# Minibinder mutants against a Streptomyces transposase family protein

Target sequence: MLLELFPYLSTLLIEEVERRPDQVVLRTRVRATTGSCQCGQRSARVHGRYVRRLRDVAVGGLGVVVELCVRRFRCENPACTAVTFAEQVSGLTTPHSRHTPLLREVLTQIGLALAGRAGARLASAVGLTIGRDTLLRLVRSLP

Starting binder sequence: SPAKVLLNIYEKQGAKLKAYLHGVIKQKEGDKIPKEAIEIFSWMGEQYEKQYEEVKEEVKKEE

In silico complex, binder last:
């Protein structure tokens, strides 16, 4: 039950936890040695690595940042047009987003309940730093 | 109501912390536990519990 809310956590290894004055940084990587390309082929051939930084919900007045080591793999399917691909973590990573899905959900709730500056003040009170324009964009992007 | 929204947010924060703690504990079976992780998550939990109780009391007063 506990991991049903965040199933991706079973696929990650938390390698380091660092407390800073107003945030905690979780340094993580994917446990599996292979990744799956969009073409369906799995690969173990690492082409490169980079770190994605994702803001998560704050807890206890501390911000939380997930630093995810992302591998780019070379696809070994000669029919694949992608050639390389970055591993994805379902339920955690979203293209171009620097927020976890839970953080987006929380910020959307704030934006729907409180417009603009009031919403930004509520977010700050629960340990989140976000501007009113970002909140408005999140609310406007809802289906 | 803003108070109910705040309470809901606190509950989500608590669920996430419990999930992080559970994830680190399960790492122990085959992986090293990160230094200070249990201490840091436990401290965050203590602050969270205090804040959560305060918010629950505020919601009660408004009802």

All structures and binding effects described here are computed predictions, and none of these binders has been made or tested.

## Asn8 to Gln and Gln27 to Met

Changing the binder's Asn8 to Gln and Gln27 to Met is expected to hurt binding relative to the starting design, which serves as the reference (the best design so far). In helix 1, Gln8 preserves the hydrogen bond to target Gln109. In the loop, Met27 still touches target Ile14 but gives up Gln27's hydrogen bond to that residue's backbone and its contact with target Leu13. The missing bond is a plausible cause, although the changes are not separated. Neither is kept.

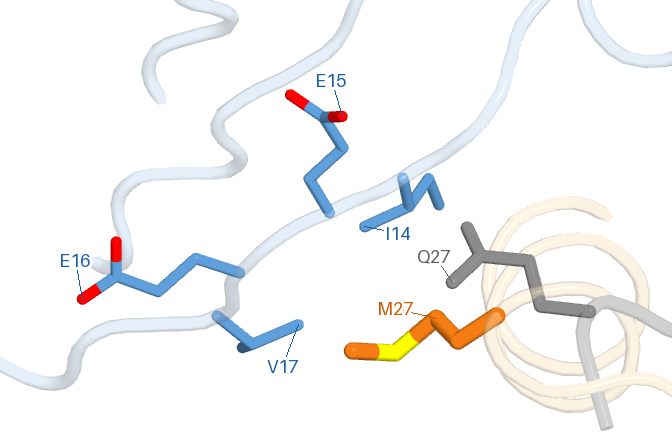
Gln27 to Met near target Ile14, Glu15, Glu16 and Val17, with the old side chain gray, the new one orange and target residues blue. Here and below, any dashes link polar atoms that lie close in one sampled model; only those that persist from model to model count as bonds in the text.

## Leu17 to Phe and Asp31 to Phe

With Leu17 and Asp31 both changed to Phe, the mutant is expected to bind far worse and cannot be placed confidently on the target. In the reference, Leu17 in helix 1 rests on target Val59, while Asp31 in the loop touches target Leu13 and forms a salt bridge with target Arg31. Phenylalanine cannot supply that charge and may crowd Val59. Both changes are discarded.

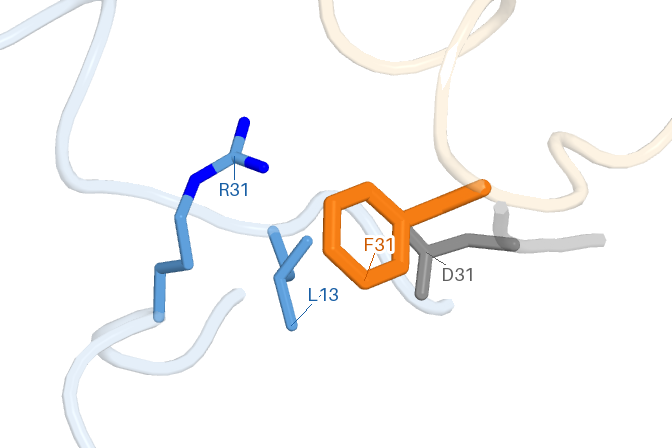
Asp31 to Phe, with target Leu13 and Arg31.

## Gln27 to Tyr

Gln27 to Tyr, on its own, is expected to hurt greatly. The ring only grazes target Leu13 and nearby residues, and the hydrogen bond to the target's Ile14 backbone disappears. Binder Ile9 and Gln13 also lose their hold on target Val126. Since neither Met nor Tyr reproduces the loop's backbone bond, the glutamine amide seems to matter more than hydrophobic bulk. Gln27 stays.

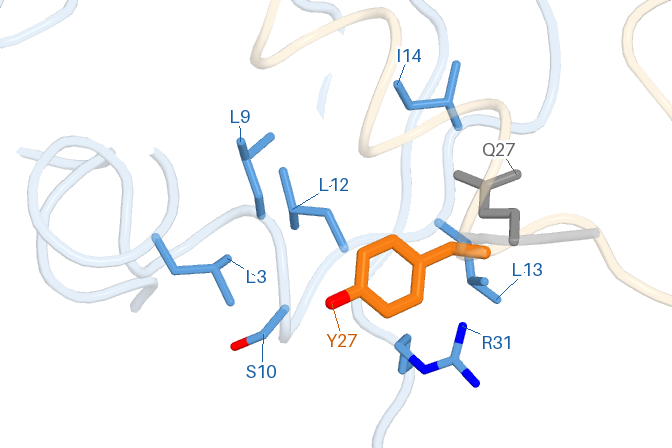
Gln27 to Tyr, with target residues including Leu12, Leu13, Ile14 and Arg31.

## Val5 to Ile and Tyr48 to Asn

Together, Val5 to Ile and Tyr48 to Asn are expected to help. Ile5 in helix 1 sits on target Ala113 as valine did, and Asn48 in helix 2 retains tyrosine's contact with target Val59. Elsewhere, binder Pro34, Ile40 and Trp43 lose some packing, so the contacts do not explain the gain. Isoleucine offers more nonpolar surface, but neither change can be credited alone. This mutant becomes the reference.

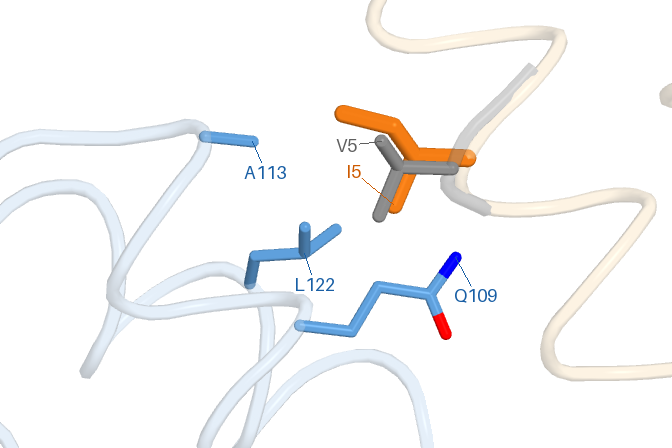
Val5 to Ile, with target Gln109, Ala113 and Leu122.

## Ala37 to Ile and Phe41 to Trp

A large penalty is expected from Ala37 to Ile with Phe41 to Trp, and no reliable complex emerges. In the reference, both helix 2 residues lie against target Val17, and Phe41 also reaches target Leu26. Enlarging side chains a turn apart may overfill the space over these strands. The reference is unchanged.

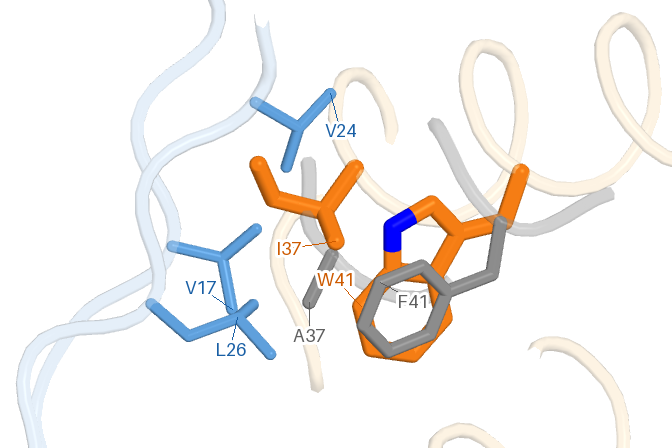
Ala37 to Ile and Phe41 to Trp, with target Val17, Val24 and Leu26.

## Asn8 to Pro and Ile40 to Val

Asn8 to Pro combined with Ile40 to Val is expected to hurt. Pro8 loses the hydrogen bond to target Gln109, and proline, lacking a backbone NH, may also distort helix 1. The shorter Val40 keeps target Val24 but trades contact with target Arg19 for Val17. Either change could contribute, and both are dropped.

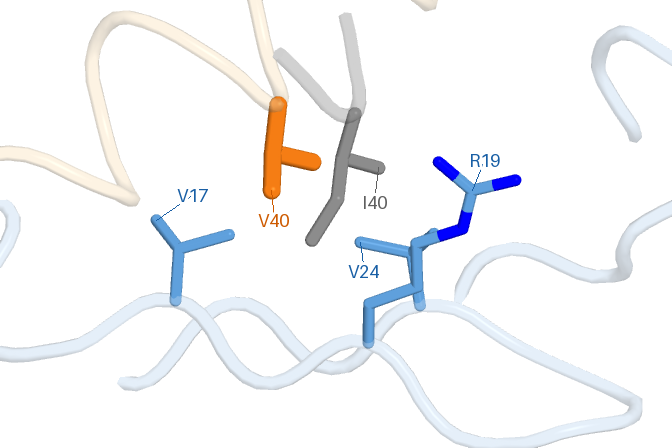
Ile40 to Val, with target Val17, Arg19 and Val24.

## Ala37 to Ser

The single change Ala37 to Ser is expected to weaken binding. Serine keeps alanine's contact with target Val17 and even adds a hydrogen bond to its backbone. That bond may not repay the cost of removing a hydroxyl from water and placing it beside a nonpolar side chain. Ala37 is retained.

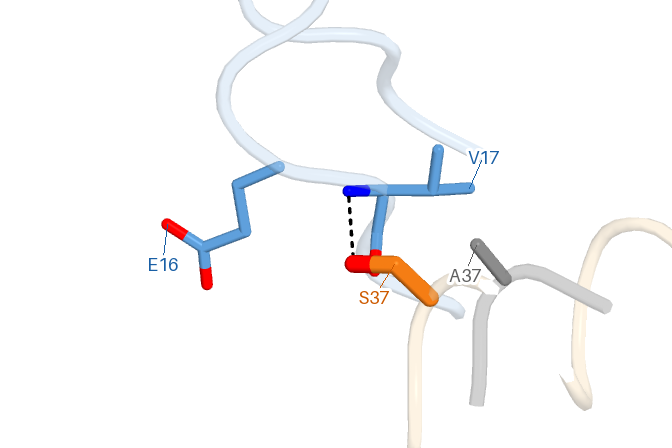
Ala37 to Ser, with target Glu16 and Val17.

## Leu6 to Gln

Leu6 to Gln is expected to help. Glutamine lies against target Leu122 as leucine did, while the neighboring binder Ile5 now reaches Leu122 too. In helix 2, Ile40 regains target Val17 and Trp43 regains target Arg19. The benefit may therefore come from better seating of the whole binder, since position 6 acquires no new partner. The mutant, carrying Ile5, Gln6 and Asn48, becomes the reference.

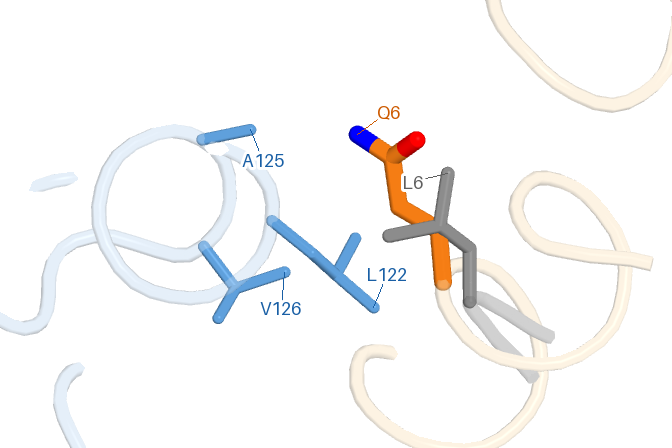
Leu6 to Gln, with target Leu122, Ala125 and Val126.

## Pro2 to Glu and Gln13 to Ala

Pro2 to Glu with Gln13 to Ala is expected to make little difference. Near the start of helix 1, Glu2 keeps contact with target Leu114 and adds Leu122. Ala13 only brushes target Val57, Ala58 and Val59, and loses glutamine's hydrogen bonds to the backbones of target Ala58 and Val126. Those bonds may be dispensable, or gains elsewhere may offset them. The reference stands.

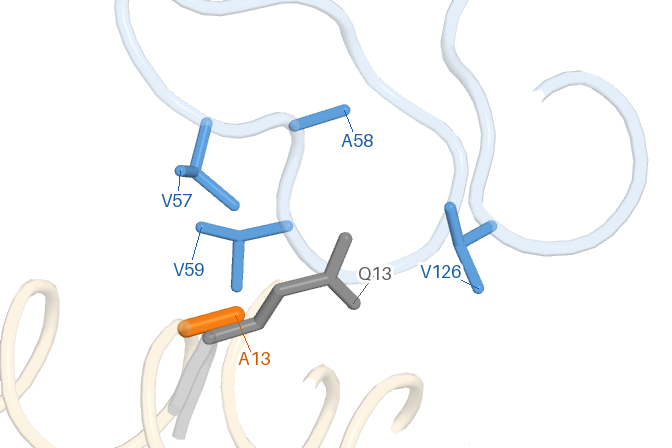
Gln13 to Ala, with target Val57, Ala58, Val59 and Val126.

## Gly23 to Ile and Gln47 to Arg

Changing Gly23 to Ile and Gln47 to Arg is expected to hurt severely, leaving the binder's placement uncertain. In the reference, Gly23 in helix 1 has no lasting target contact, and Gln47 in helix 2 lies on target Gly60. A branched side chain may not fit where glycine sat, or the long, charged arginine may suit the target loop poorly. Neither is adopted.

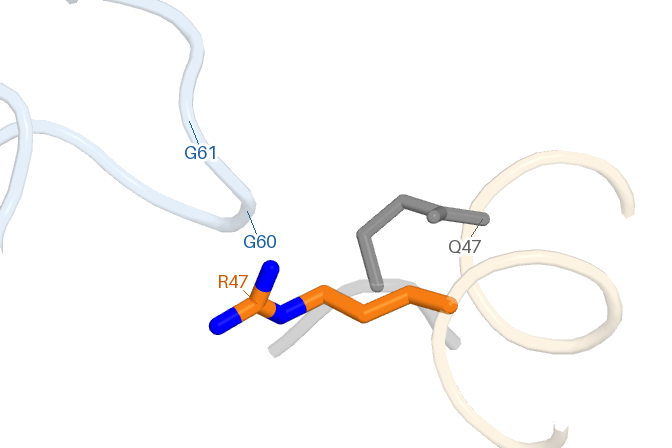
Gln47 to Arg, laid onto the reference's pose, with target Gly60 and Gly61.

## Glu29 to His

No appreciable effect on binding is expected from Glu29 to His. Neither side chain makes a persistent target contact at this loop position, which probably explains why the negative charge can go. The reference keeps Glu29.

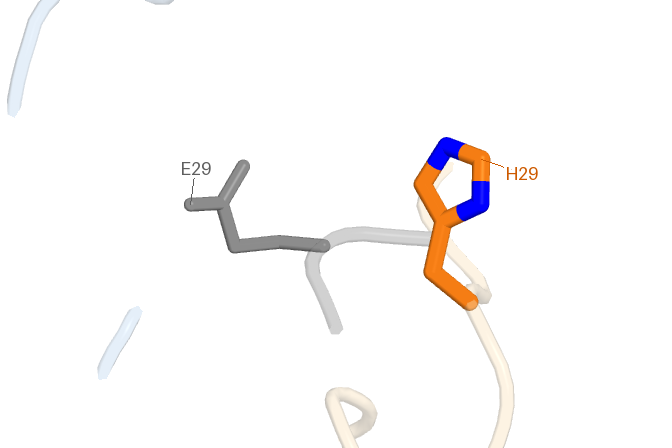
Glu29 to His, with no target residue near enough to be drawn.

## Pro34 to Leu and Gln47 to Thr

Pro34 to Leu together with Gln47 to Thr is expected to hurt badly, and the mutant has no dependable binding pose. In the reference, Pro34 rests on target Ile14 and Glu15, and its ring may stiffen the loop leading into helix 2. Threonine is shorter than Gln47 and less favorable in a helix, so it could weaken the contact with target Gly60. The effects cannot be separated, and both changes are rejected.

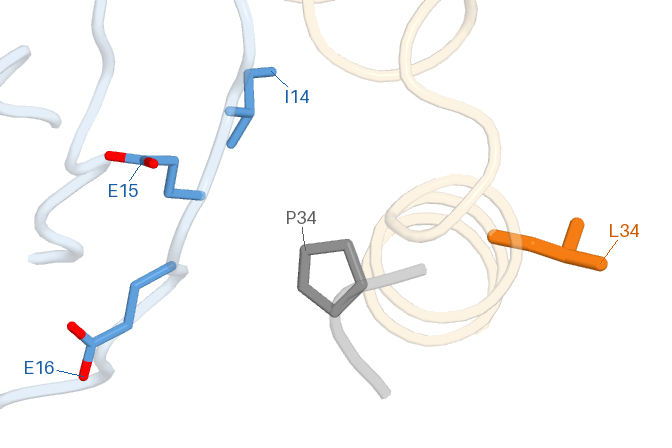
Pro34 to Leu, laid onto the reference's pose, with target Ile14, Glu15 and Glu16.

## Pro2 to Glu and Ala15 to Leu

Binding is expected to stay about the same with Pro2 to Glu and Ala15 to Leu. Glu2 touches target Leu114, as proline does. Leu15 in helix 1 skims target Leu2 and Phe6 much as alanine did, and now Leu5 too, so its extra bulk apparently finds little to grip. Neither change is carried forward.

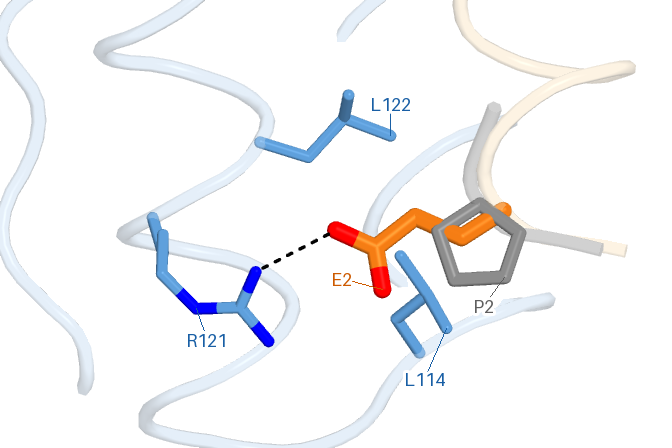
Pro2 to Glu, with target Leu114, Arg121 and Leu122.

## Ile25 to Arg

Ile25 to Arg is expected to hurt. Neither residue contacts the target steadily from this position late in helix 1, and binder Gln6 actually gains contact with target Val126, so the interface offers no clear explanation. Isoleucine may instead support the binder's own fold. It is retained.

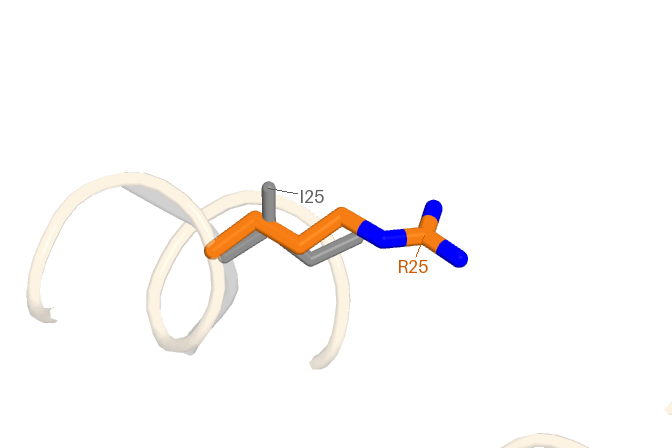
Ile25 to Arg, with no target residue close enough to be shown.

## Ile9 to Pro

A steep loss of binding is expected for Ile9 to Pro, which yields no trustworthy complex. In the reference, Ile9 sits against a hydrophobic patch formed by target Val106, Ile110 and Val126. Proline probably both covers this patch poorly and disrupts helix 1. The change is discarded.

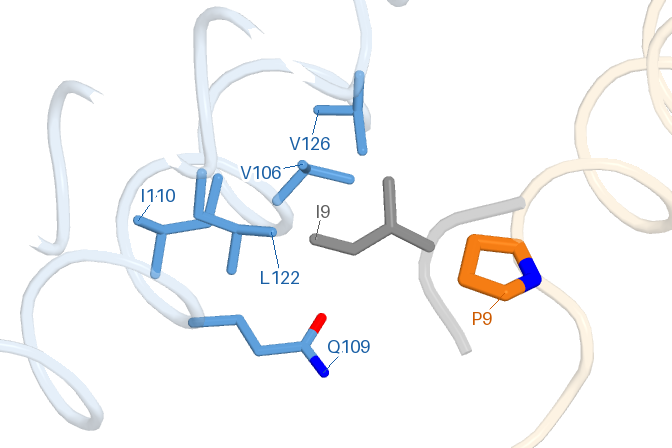
Ile9 to Pro, laid onto the reference's pose, with target residues including Val106, Ile110 and Val126.

## Gln6 to Glu and Gly23 to Ile

The pairing of Gln6 to Glu and Gly23 to Ile is expected to hurt greatly, with no confident placement on the target. Glutamate introduces a charge where Gln6 meets target Leu122, while isoleucine adds bulk at a position without steady target contacts. Both mutants containing Ile23 fare this way, which casts suspicion on that change without isolating it. The reference is kept.

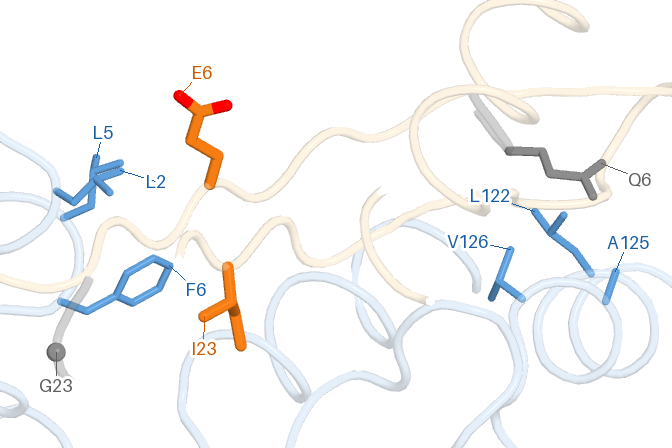
Gly23 to Ile and Gln6 to Glu, laid onto the reference's pose, with target residues including Leu2, Phe6, Leu122 and Val126.

## Ala19 to Val

Ala19 to Val is expected to hurt sharply, and the bound arrangement becomes uncertain. In the reference, this helix 1 alanine lies against target Phe6. That so modest an enlargement costs so much suggests a tight fit with no room for a branched side chain. Ala19 stays.

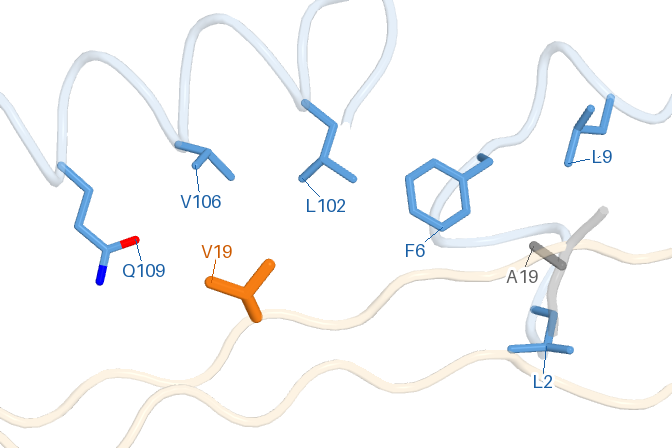
Ala19 to Val, laid onto the reference's pose, with target residues including Leu2, Phe6, Leu9 and Leu102.

## Ile5 to Val and Lys12 to Phe

Returning Ile5 to Val while changing Lys12 to Phe is expected to hurt. Val5 keeps target Leu122 but no longer reaches Gln109 or Ala113. Phe12 makes no stable contact, forfeiting lysine's salt bridge with target Glu105 and hydrogen bond to target Gln109. Binder Asn8 loses its bond to Gln109 as well. Both the reduced packing and the lost polar interactions could contribute, and neither change is kept.

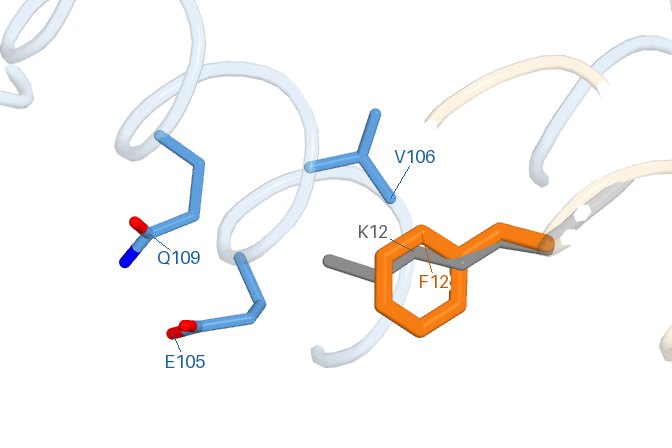
Lys12 to Phe, with target Glu105, Val106 and Gln109.

## Gln6 to Glu and Glu36 to Lys

Gln6 to Glu with Glu36 to Lys is expected to leave binding essentially unchanged. Glu6 maintains the contact with target Leu122, and position 36 in helix 2 stays clear of steady target contact with either charge. The tolerance of Glu6 here points further toward Ile23 as the problem in the earlier pairing. The reference is not replaced.

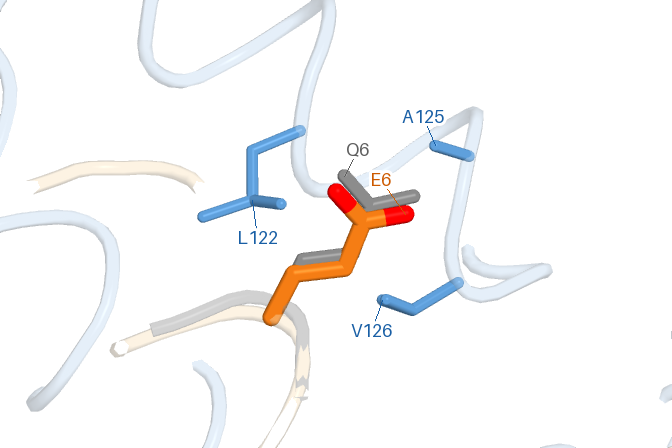
Gln6 to Glu, with target Leu122, Ala125 and Val126.

## The final design and what the target favors

The best design carries Val5 to Ile, Leu6 to Gln and Tyr48 to Asn. It is expected to bind better than the starting design, and its interface is predicted with confidence.

Final binder sequence: SPAKIQLNIYEKQGAKLKAYLHGVIKQKEGDKIPKEAIEIFSWMGEQNEKQYEEVKEEVKKEE

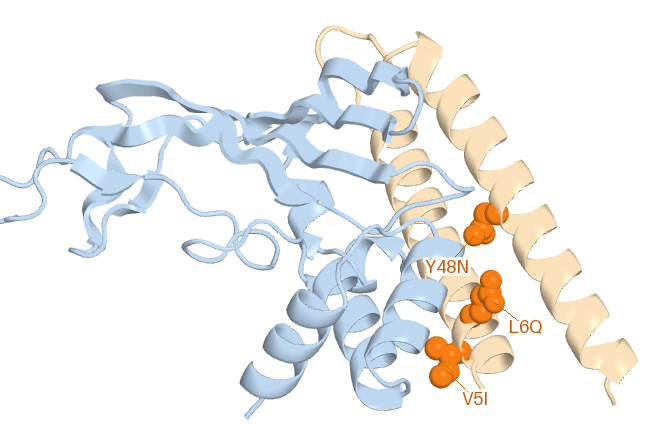
The final complex, with the target pale blue, the binder pale orange and the side chains that differ from the start as orange spheres.

Along helix 1, the predictions favor hydrophobic side chains at binder position 9, against target Val106, Ile110 and Val126, and probably at position 5, against Ala113 and Leu122. Position 6 does better with glutamine than leucine, and position 19 calls for a small residue opposite target Phe6. Polar contacts accompany this packing, with binder Asn8 and Lys12 engaging target Gln109 and Glu105. Binder Lys16 and Tyr20 also meet target Asp56, although neither was varied.

Against the target's strands, the predictions favor a glutamine at binder position 27 that bonds to the Ile14 backbone, and a small, nonpolar alanine at 37 on Val17. Binder Pro34, Ile40 and Phe41 extend this surface, and Gln47 meets the target loop at Gly60, but these were changed only in pairs, so their individual needs are less certain.

Binder positions 2, 13, 15, 29 and 36 appear tolerant of the changes tried. The predictions disfavor proline in the middle of helix 1, extra bulk at 19 and probably 23, arginine in place of Ile25, and hydrophobic replacements that remove the polar contacts at 12, 27 or 31.